Mutations in an antibody Fv designed against Cas2

The target is the CRISPR-associated endoribonuclease Cas2 from Desulfobacterales.

Target sequence: MPRKNTYIISYDISKDRQRARAANTIKDYGIRVQKSVFECRVRPNAFLELMAKLEKIIDPKTDSVLGYLVCEACFKRKQAIGQNTVLEEEDFFVI

Starting heavy and light variable domains, each numbered sequentially: VH: QVQLQQSGADLVRPGASVKLSCTASGFNVKNNIIHWVKQRPEQGLEWIGRIEALAGVTKYAPKFQDKATLTADTSSNTAYLQLSSLTSEDTAVYYCGRGVFLDSWGQGTTLTVSS VL: DIVMTQSQKLMSTSVGDRVSITCKASQIIDSYVAWYQQKPGQSPKPLIYLNSKRNTGVPDRFTGSGSGTDFTLTINNVQSDDLADYFCLQISLSTSTFGAGTKLELK

Predicted complex (target, then binder):
């Protein structure tokens, strides 16, 4: 039985094209919850795969990606304020 | 271009400590994974550890847990490998590498520990 | 602690041959394997990442395959420039481990 972990991925990517490619890549692994924040419920090897793919997309001089492993009990206690609709913003902005 | 420039060869005595440097260009050490690898003469590669400076994470192979310390100085864009309590078994070439899968390698630093 | 075993330390081949270099993990790994080529006096050169993807500039005759515990680097139509040491590396979110290496030489 594969064990899945919850990862929070946040990125800071300067150029629109690279940012759209990154978002489209992350969508295969998780759900967008903010413009640059995804929740990914995947096995550790899938998370490693995702990080390797993002590394090839971003500009190593200006961009960053940060992933947090979140314990399941901690994740269940998250709180949200305001709108929490998932937005497919990056698909729409690819030029 | 992503490049890693390592410090020059060093000759040290047993029992001493040494700090090897790896200076990055074309990327920021803070935002990238840096690995360190050991290769003894005529031997294979051994993974020492990695540093993820942005995340504040270091990981070490068990063999190097009490031998190696990985640090980074973001102001000089340089990663460091400190080796303590040197013995003849620490005589090797030491490489730094960048990326999740070590897709860029420095030229290596030769360390000689002479009794 | 995962051990990566390259059971063949030395392999003899001829130009034009197909060679398979194996790497076996001590247990089923929840990680990926990469392959590196090293020639005397040089830094290792990345060949394969994520088990089967070629790094930029690596010829199509290099292919990686495998899953679970058994991983293989295959070199089709071996060239004299391919004579080198080959190392596998398992990379995980915790620690990583190299195989001991396989030297490929000319018969």

All structures and effects described here are predictions from a structural model, plausible but not verified by measurement.

The first round puts threonine in place of light Ile91, a CDR-L3 residue that grazes target Leu48. Compared with the starting design, which serves as the reference, the mutation is computed to be strongly unfavorable. The model finds no reliable binding arrangement, so new contacts cannot be read. A hydroxyl group may be poorly tolerated in this nonpolar spot.

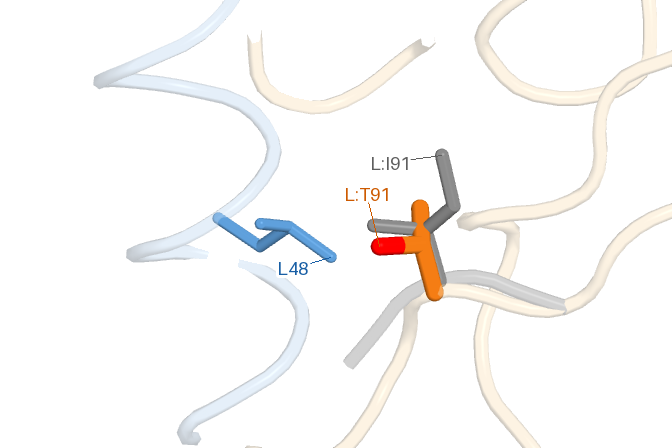
Threonine in place of light Ile91 near target Leu48, with the variant laid onto the reference pose, the old side chain gray, the new one orange and target residues blue. In every panel, a dashed line is a polar contact in that particular model; some don't hold up in repeat predictions, and the text doesn't count them.

Round two tests lysine in place of light Tyr49, a framework residue lying against target Lys56. The modelled interaction gets weaker. The new lysine sets a positive charge beside Lys56, and heavy Asp103 loses its salt bridge to that residue. Repulsion probably outweighs the contacts gained elsewhere, from heavy Asn31 to the backbone of target Asp63 and from light Leu93 to target Tyr7.

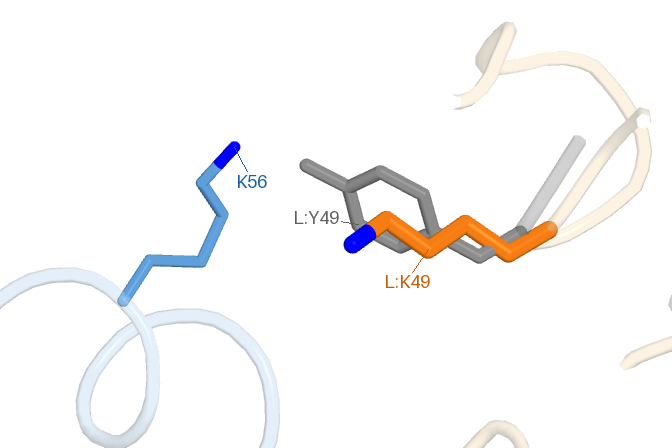
Lysine in place of light Tyr49, with target Lys56.

Next comes aspartate in place of light Asn55, in CDR-L2, which only brushes target Lys56. Predicted binding is essentially unchanged, and the asparagine stays. The aspartate does form a salt bridge with Lys56, but the cost of stripping water from the charges may cancel the benefit.

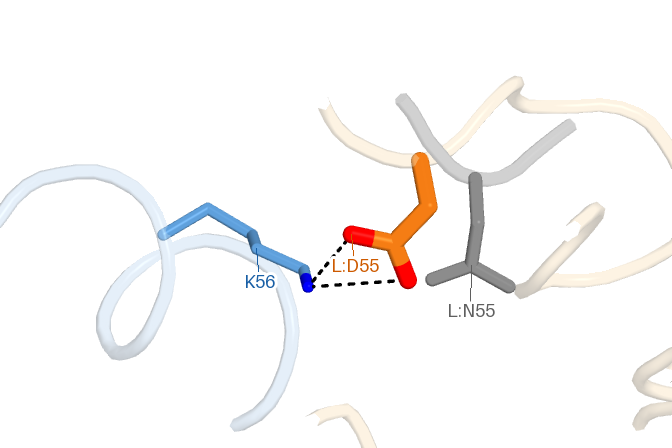
Aspartate in place of light Asn55, with target Lys56.

Round four introduces serine in place of light Ile29, a CDR-L1 residue with no lasting contact with the target. This is predicted to improve binding, and the variant becomes the reference. The serine makes no stable contact either, so the interface offers no direct explanation. An effect on the loop that carries the contacting residues light Asp30 and Tyr32 is possible.

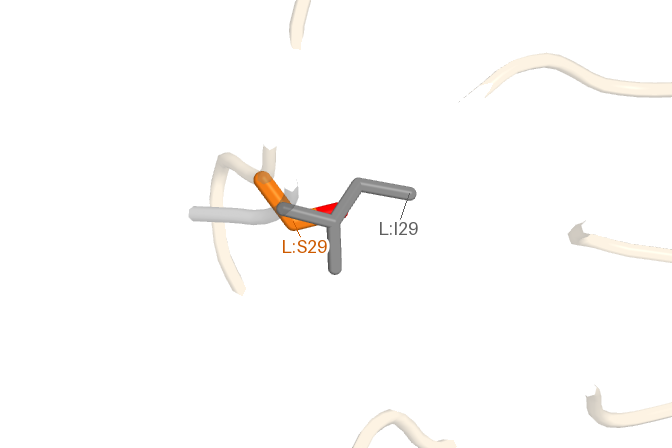
Serine in place of light Ile29, with no target residue near enough to show.

In round five, isoleucine stands in place of heavy Val57, a CDR-H2 residue that does not engage the target. No real change in affinity is expected, and the reference is retained. The isoleucine also stays clear of the target. Heavy Phe27 loses its packing on target Pro60, and light Leu93 on target Phe47, at no evident cost.

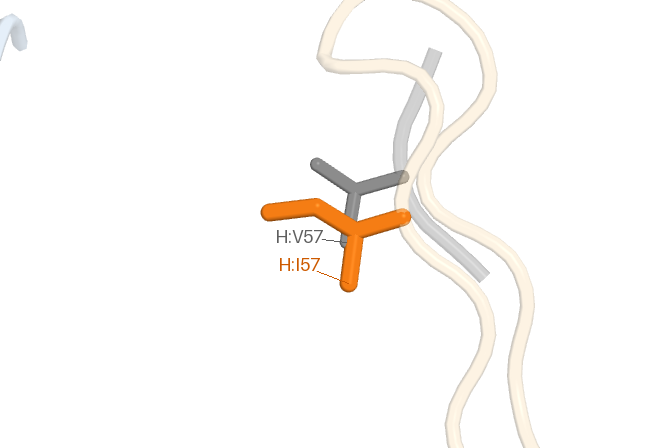
Isoleucine in place of heavy Val57, with no target residue in range.

Round six places isoleucine in place of heavy Arg98, which rests against target Glu55 from the base of CDR-H3. The mutation is expected to reduce affinity. Isoleucine makes no consistent target contact, and new hydrogen bonds from light Asp30 to target Asn45 do not compensate. The arginine probably supplies both reach and a positive charge in a region where target Glu55 lies close to heavy Asp103.

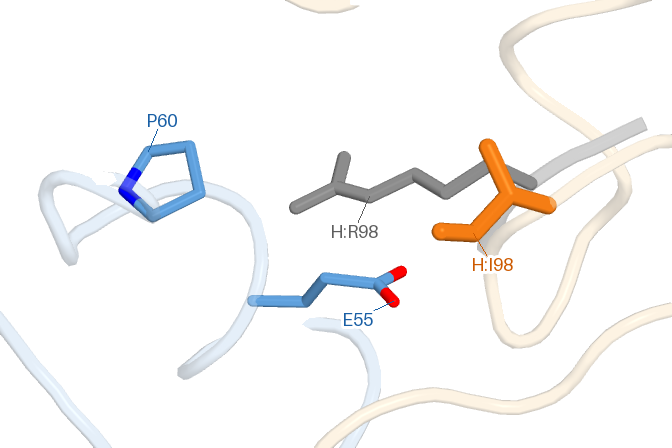
Isoleucine in place of heavy Arg98, with target Glu55 and Pro60.

The seventh round tries glutamate in place of heavy Gly99, a CDR-H3 residue in marginal contact with target Glu55. Binding is predicted to diminish sharply, and the complex can no longer be modelled with confidence. There may be no room for a side chain here, and a negative charge near Glu55 could add to the problem.

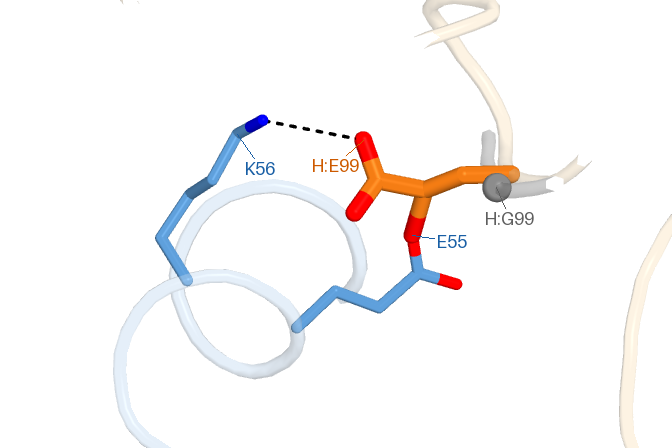
Glutamate in place of heavy Gly99, with target Glu55 and Lys56.

Round eight has histidine in place of heavy Asn31, in CDR-H1, which just reaches Ser64 on a target strand. The computed effect is neutral, and the mutation is not kept. Histidine skims both Ser64 and target Leu66, apparently too lightly to matter.

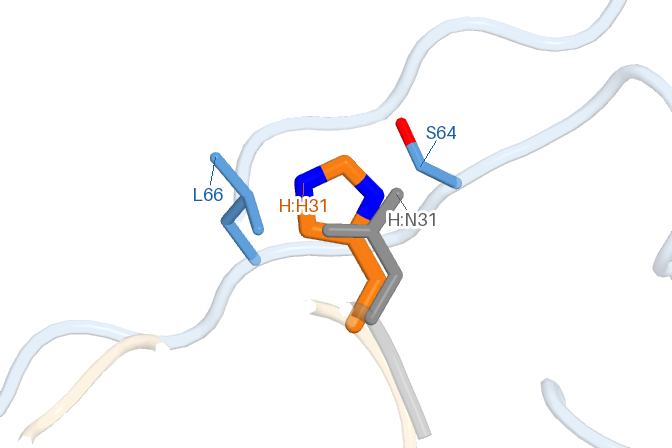
Histidine in place of heavy Asn31, with target Ser64 and Leu66.

Round nine puts isoleucine in place of heavy Val100. This CDR-H3 residue packs against Leu48 and Ala52 of the target helix, while its backbone hydrogen-bonds to target Glu55. The modelled interaction gets stronger, and this design is the new reference. Isoleucine preserves those contacts and also packs against target Met51 and Glu55. Its extra carbon probably fills the largely nonpolar helix face more completely while retaining valine's branched shape.

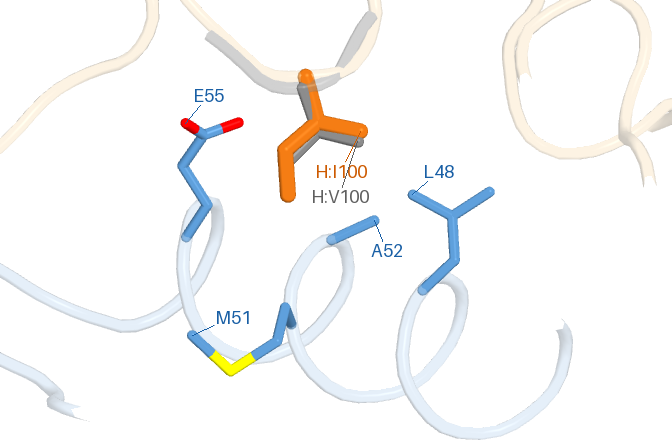
Isoleucine in place of heavy Val100, with target Leu48, Met51, Ala52 and Glu55.

The tenth round examines glycine in place of heavy Leu54, a CDR-H2 residue in faint contact with target Leu66. Affinity is expected to stay about level, so the leucine remains. Glycine gives up the contact, which suggests that it contributes little in this design.

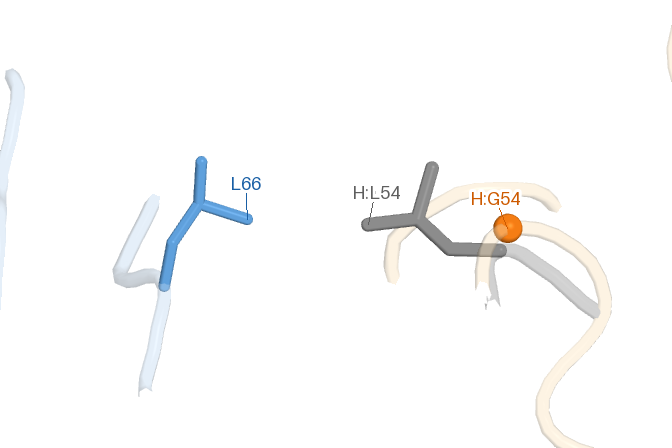
Glycine in place of heavy Leu54, with target Leu66.

In round eleven, tyrosine goes in place of heavy Gly99, again at the fringe of target Glu55. This is predicted to impair binding severely. As with glutamate, no dependable complex emerges. Since a neutral ring and an acidic side chain fare alike, charge alone is an unlikely cause. The loop more probably needs glycine's small size or its backbone freedom.

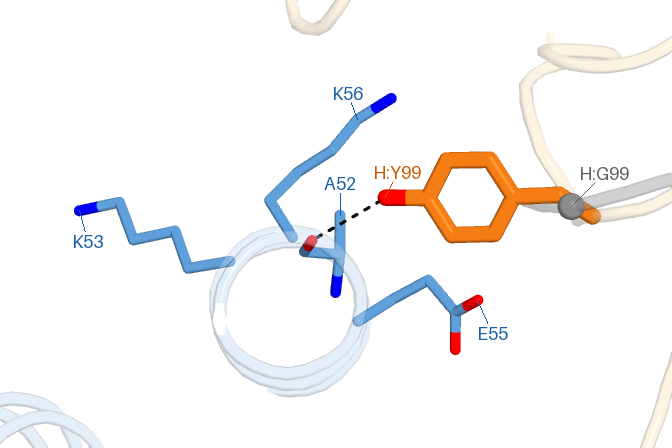
Tyrosine in place of heavy Gly99, with target Ala52, Lys53, Glu55 and Lys56.

Round twelve tests phenylalanine in place of light Ser29, which has no persistent target contact. The modelled interaction hardly changes, and serine is kept. Phenylalanine does not engage the target either. Because a large nonpolar residue does about as well as serine, the earlier gain cannot simply be credited to smallness or polarity.

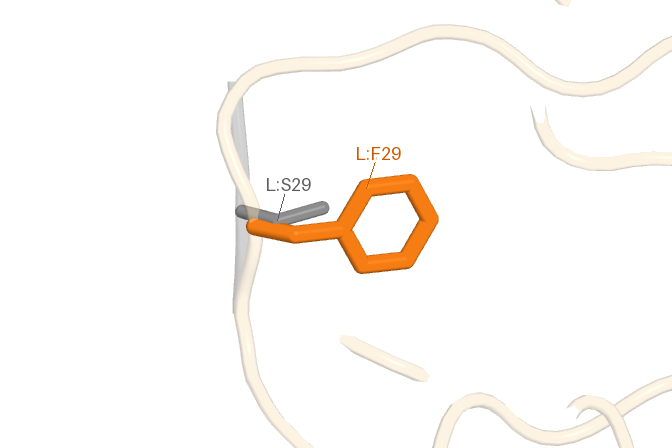
Phenylalanine in place of light Ser29, with no target residue close enough to draw.

Round thirteen brings tryptophan in place of light Tyr49, whose ring lies on target Lys56. The mutation is computed to be neutral and is not carried forward. Tryptophan keeps that packing and extends it to target Ala52. Elsewhere, heavy Asn28, heavy Leu54 and light Asp30 gain contacts with target Lys61, Leu66 and Pro44, respectively, while light Asn55 loses a hydrogen bond to Lys56. Either aromatic ring seems to suit the hydrocarbon stem of Lys56 better than a facing lysine does.

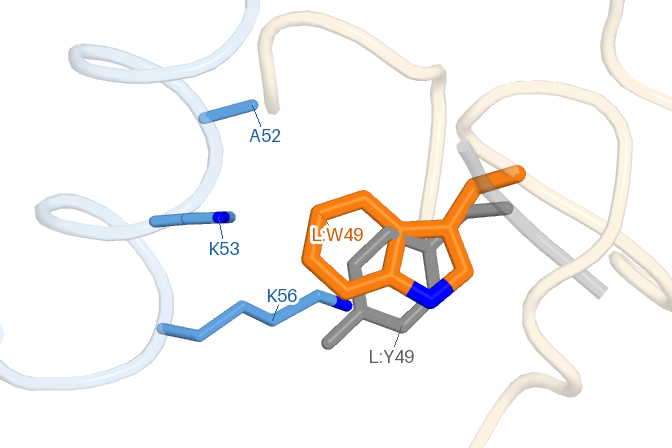
Tryptophan in place of light Tyr49, with target Ala52, Lys53 and Lys56.

The fourteenth round sets valine in place of light Ile91, at the edge of target Leu48. This is expected to enhance affinity, and the variant takes over as the reference. Valine likewise only grazes Leu48, but heavy Leu54 now packs against target Leu66 and light Asp30 against target Pro44. Those contacts also appeared in round thirteen without benefit, so they do not fully explain the gain. Valine and threonine are similar in shape, and although they were tested on different references, their opposite outcomes suggest that the position prefers a compact side chain provided it is nonpolar.

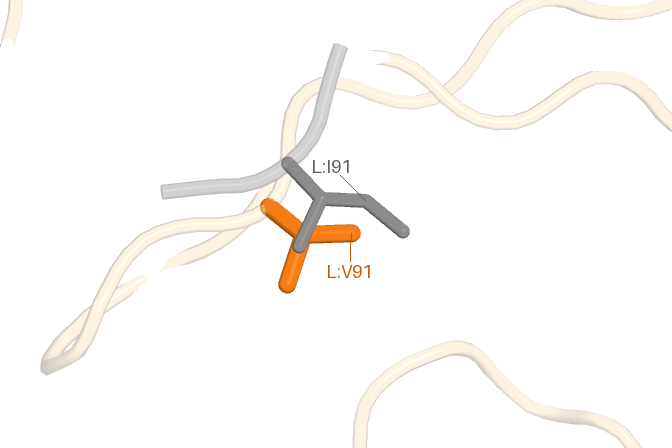
Valine in place of light Ile91, with no target residue near enough to show.

Round fifteen tries isoleucine in place of heavy Leu102, a CDR-H3 residue that makes no regular contact with the target. Binding is predicted to be much the same, and the reference stands. The isoleucine also remains out of contact, as might be expected for an exchange between similar side chains.

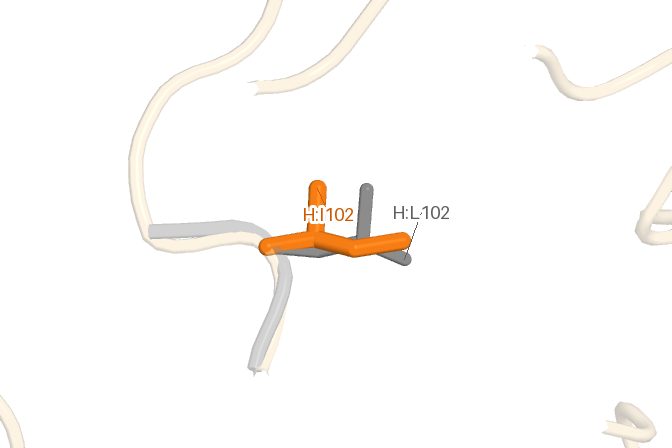
Isoleucine in place of heavy Leu102, with no target residue in range.

In round sixteen, valine is put in place of light Ser92, a CDR-L3 residue that brushes target Leu48. The result is computed to be unfavorable. Valine is no more engaged with Leu48 than serine was. Heavy Ile100 and Phe101 gain packing on Leu48, and light Asp30 on target Pro2, but light Tyr32 loses its hydrogen bond to the backbone of target Asn45. The branched side chain may nudge the neighboring loops and so disrupt that bond.

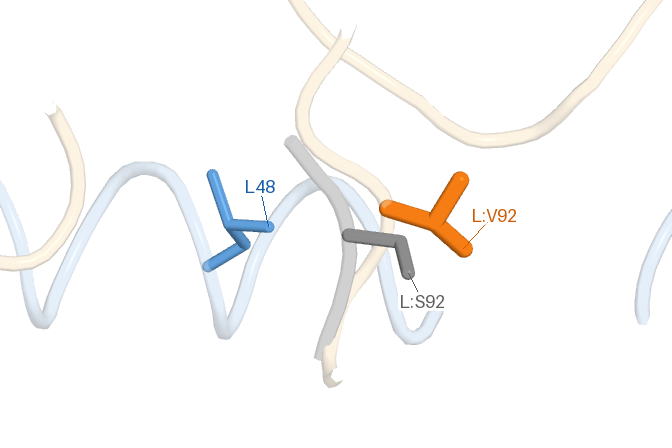
Valine in place of light Ser92, with target Leu48.

Round eighteen's neighbor in sequence is not involved in round seventeen, which has tyrosine in place of heavy Phe101, a CDR-H3 ring packed against target Ala52. The modelled interaction gets far weaker. Tyrosine still packs against Ala52, so the contacts do not account for the loss. Its hydroxyl may be crowded or buried without a hydrogen-bonding partner.

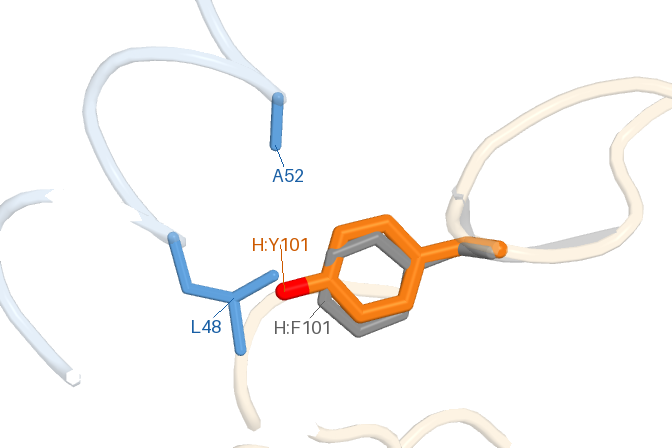
Tyrosine in place of heavy Phe101, with target Leu48 and Ala52.

Round eighteen tests asparagine in place of heavy Gly56, a CDR-H2 residue out of contact with the target. No appreciable change in binding is predicted, and glycine stays. The asparagine finds no lasting partner on the target.

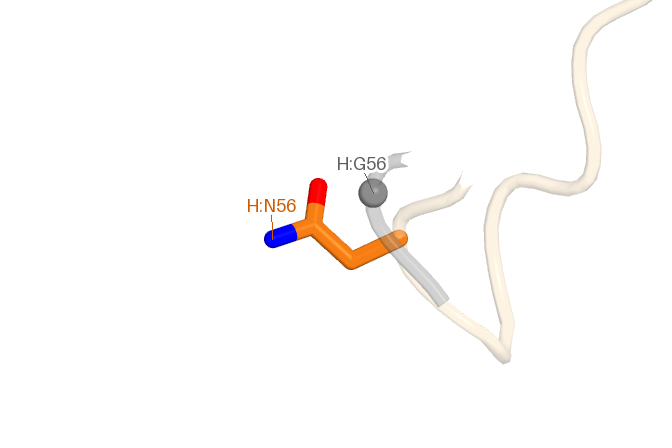
Asparagine in place of heavy Gly56, with no target residue close enough to draw.

The best design overall is the reference from round fourteen, with serine in place of light Ile29, isoleucine in place of heavy Val100 and valine in place of light Ile91. It is predicted to bind far better than the starting design, and its interface is modelled with confidence.

Final sequences: VH: QVQLQQSGADLVRPGASVKLSCTASGFNVKNNIIHWVKQRPEQGLEWIGRIEALAGVTKYAPKFQDKATLTADTSSNTAYLQLSSLTSEDTAVYYCGRGIFLDSWGQGTTLTVSS VL: DIVMTQSQKLMSTSVGDRVSITCKASQISDSYVAWYQQKPGQSPKPLIYLNSKRNTGVPDRFTGSGSGTDFTLTINNVQSDDLADYFCLQVSLSTSTFGAGTKLELK

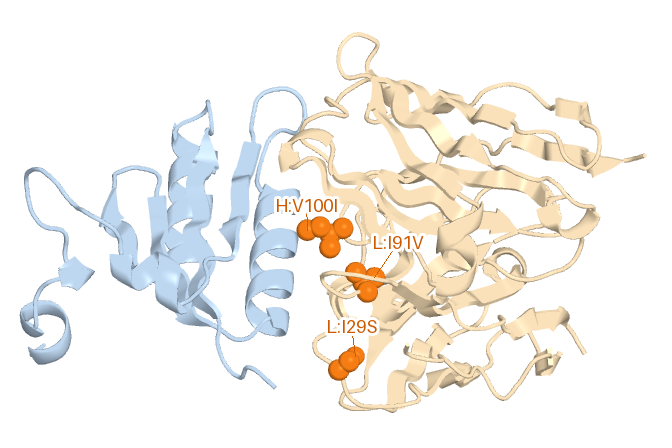
The final complex, with the target pale blue, the binder pale orange and the side chains that differ from the start as orange spheres.

The predictions favor a binder that covers the target's helical surface from Pro44 to Lys56 with closely fitted nonpolar and aromatic side chains. At the center, heavy position 100 does better with isoleucine than valine, packing against target Met51, Ala52 and Glu55, and heavy position 101 prefers phenylalanine to tyrosine over Ala52. Light Leu50 covers target Glu49 and Ala52, and light Leu93 covers target Pro44, Phe47 and Leu48. Light Tyr32 lies along target Asn45, Leu48 and Glu49 and hydrogen-bonds to the Asn45 backbone, with light Asp30 alongside.

At the charged end of the helix, the model favors arginine at heavy position 98 near target Glu55, and an aromatic ring at light position 49 against target Lys56, which also pairs with heavy Asp103. Residues with little direct contact matter too: the predictions favor glycine at heavy 99, valine at light 91, serine at light 92 and, for unclear reasons, serine or phenylalanine at light 29. They disfavor bulk at heavy 99, a hydroxyl at light 91 or heavy 101, valine at light 92 and a positive charge facing Lys56. A further salt bridge to Lys56 and the mutations tried in CDR-H1 and CDR-H2 offer no predicted advantage.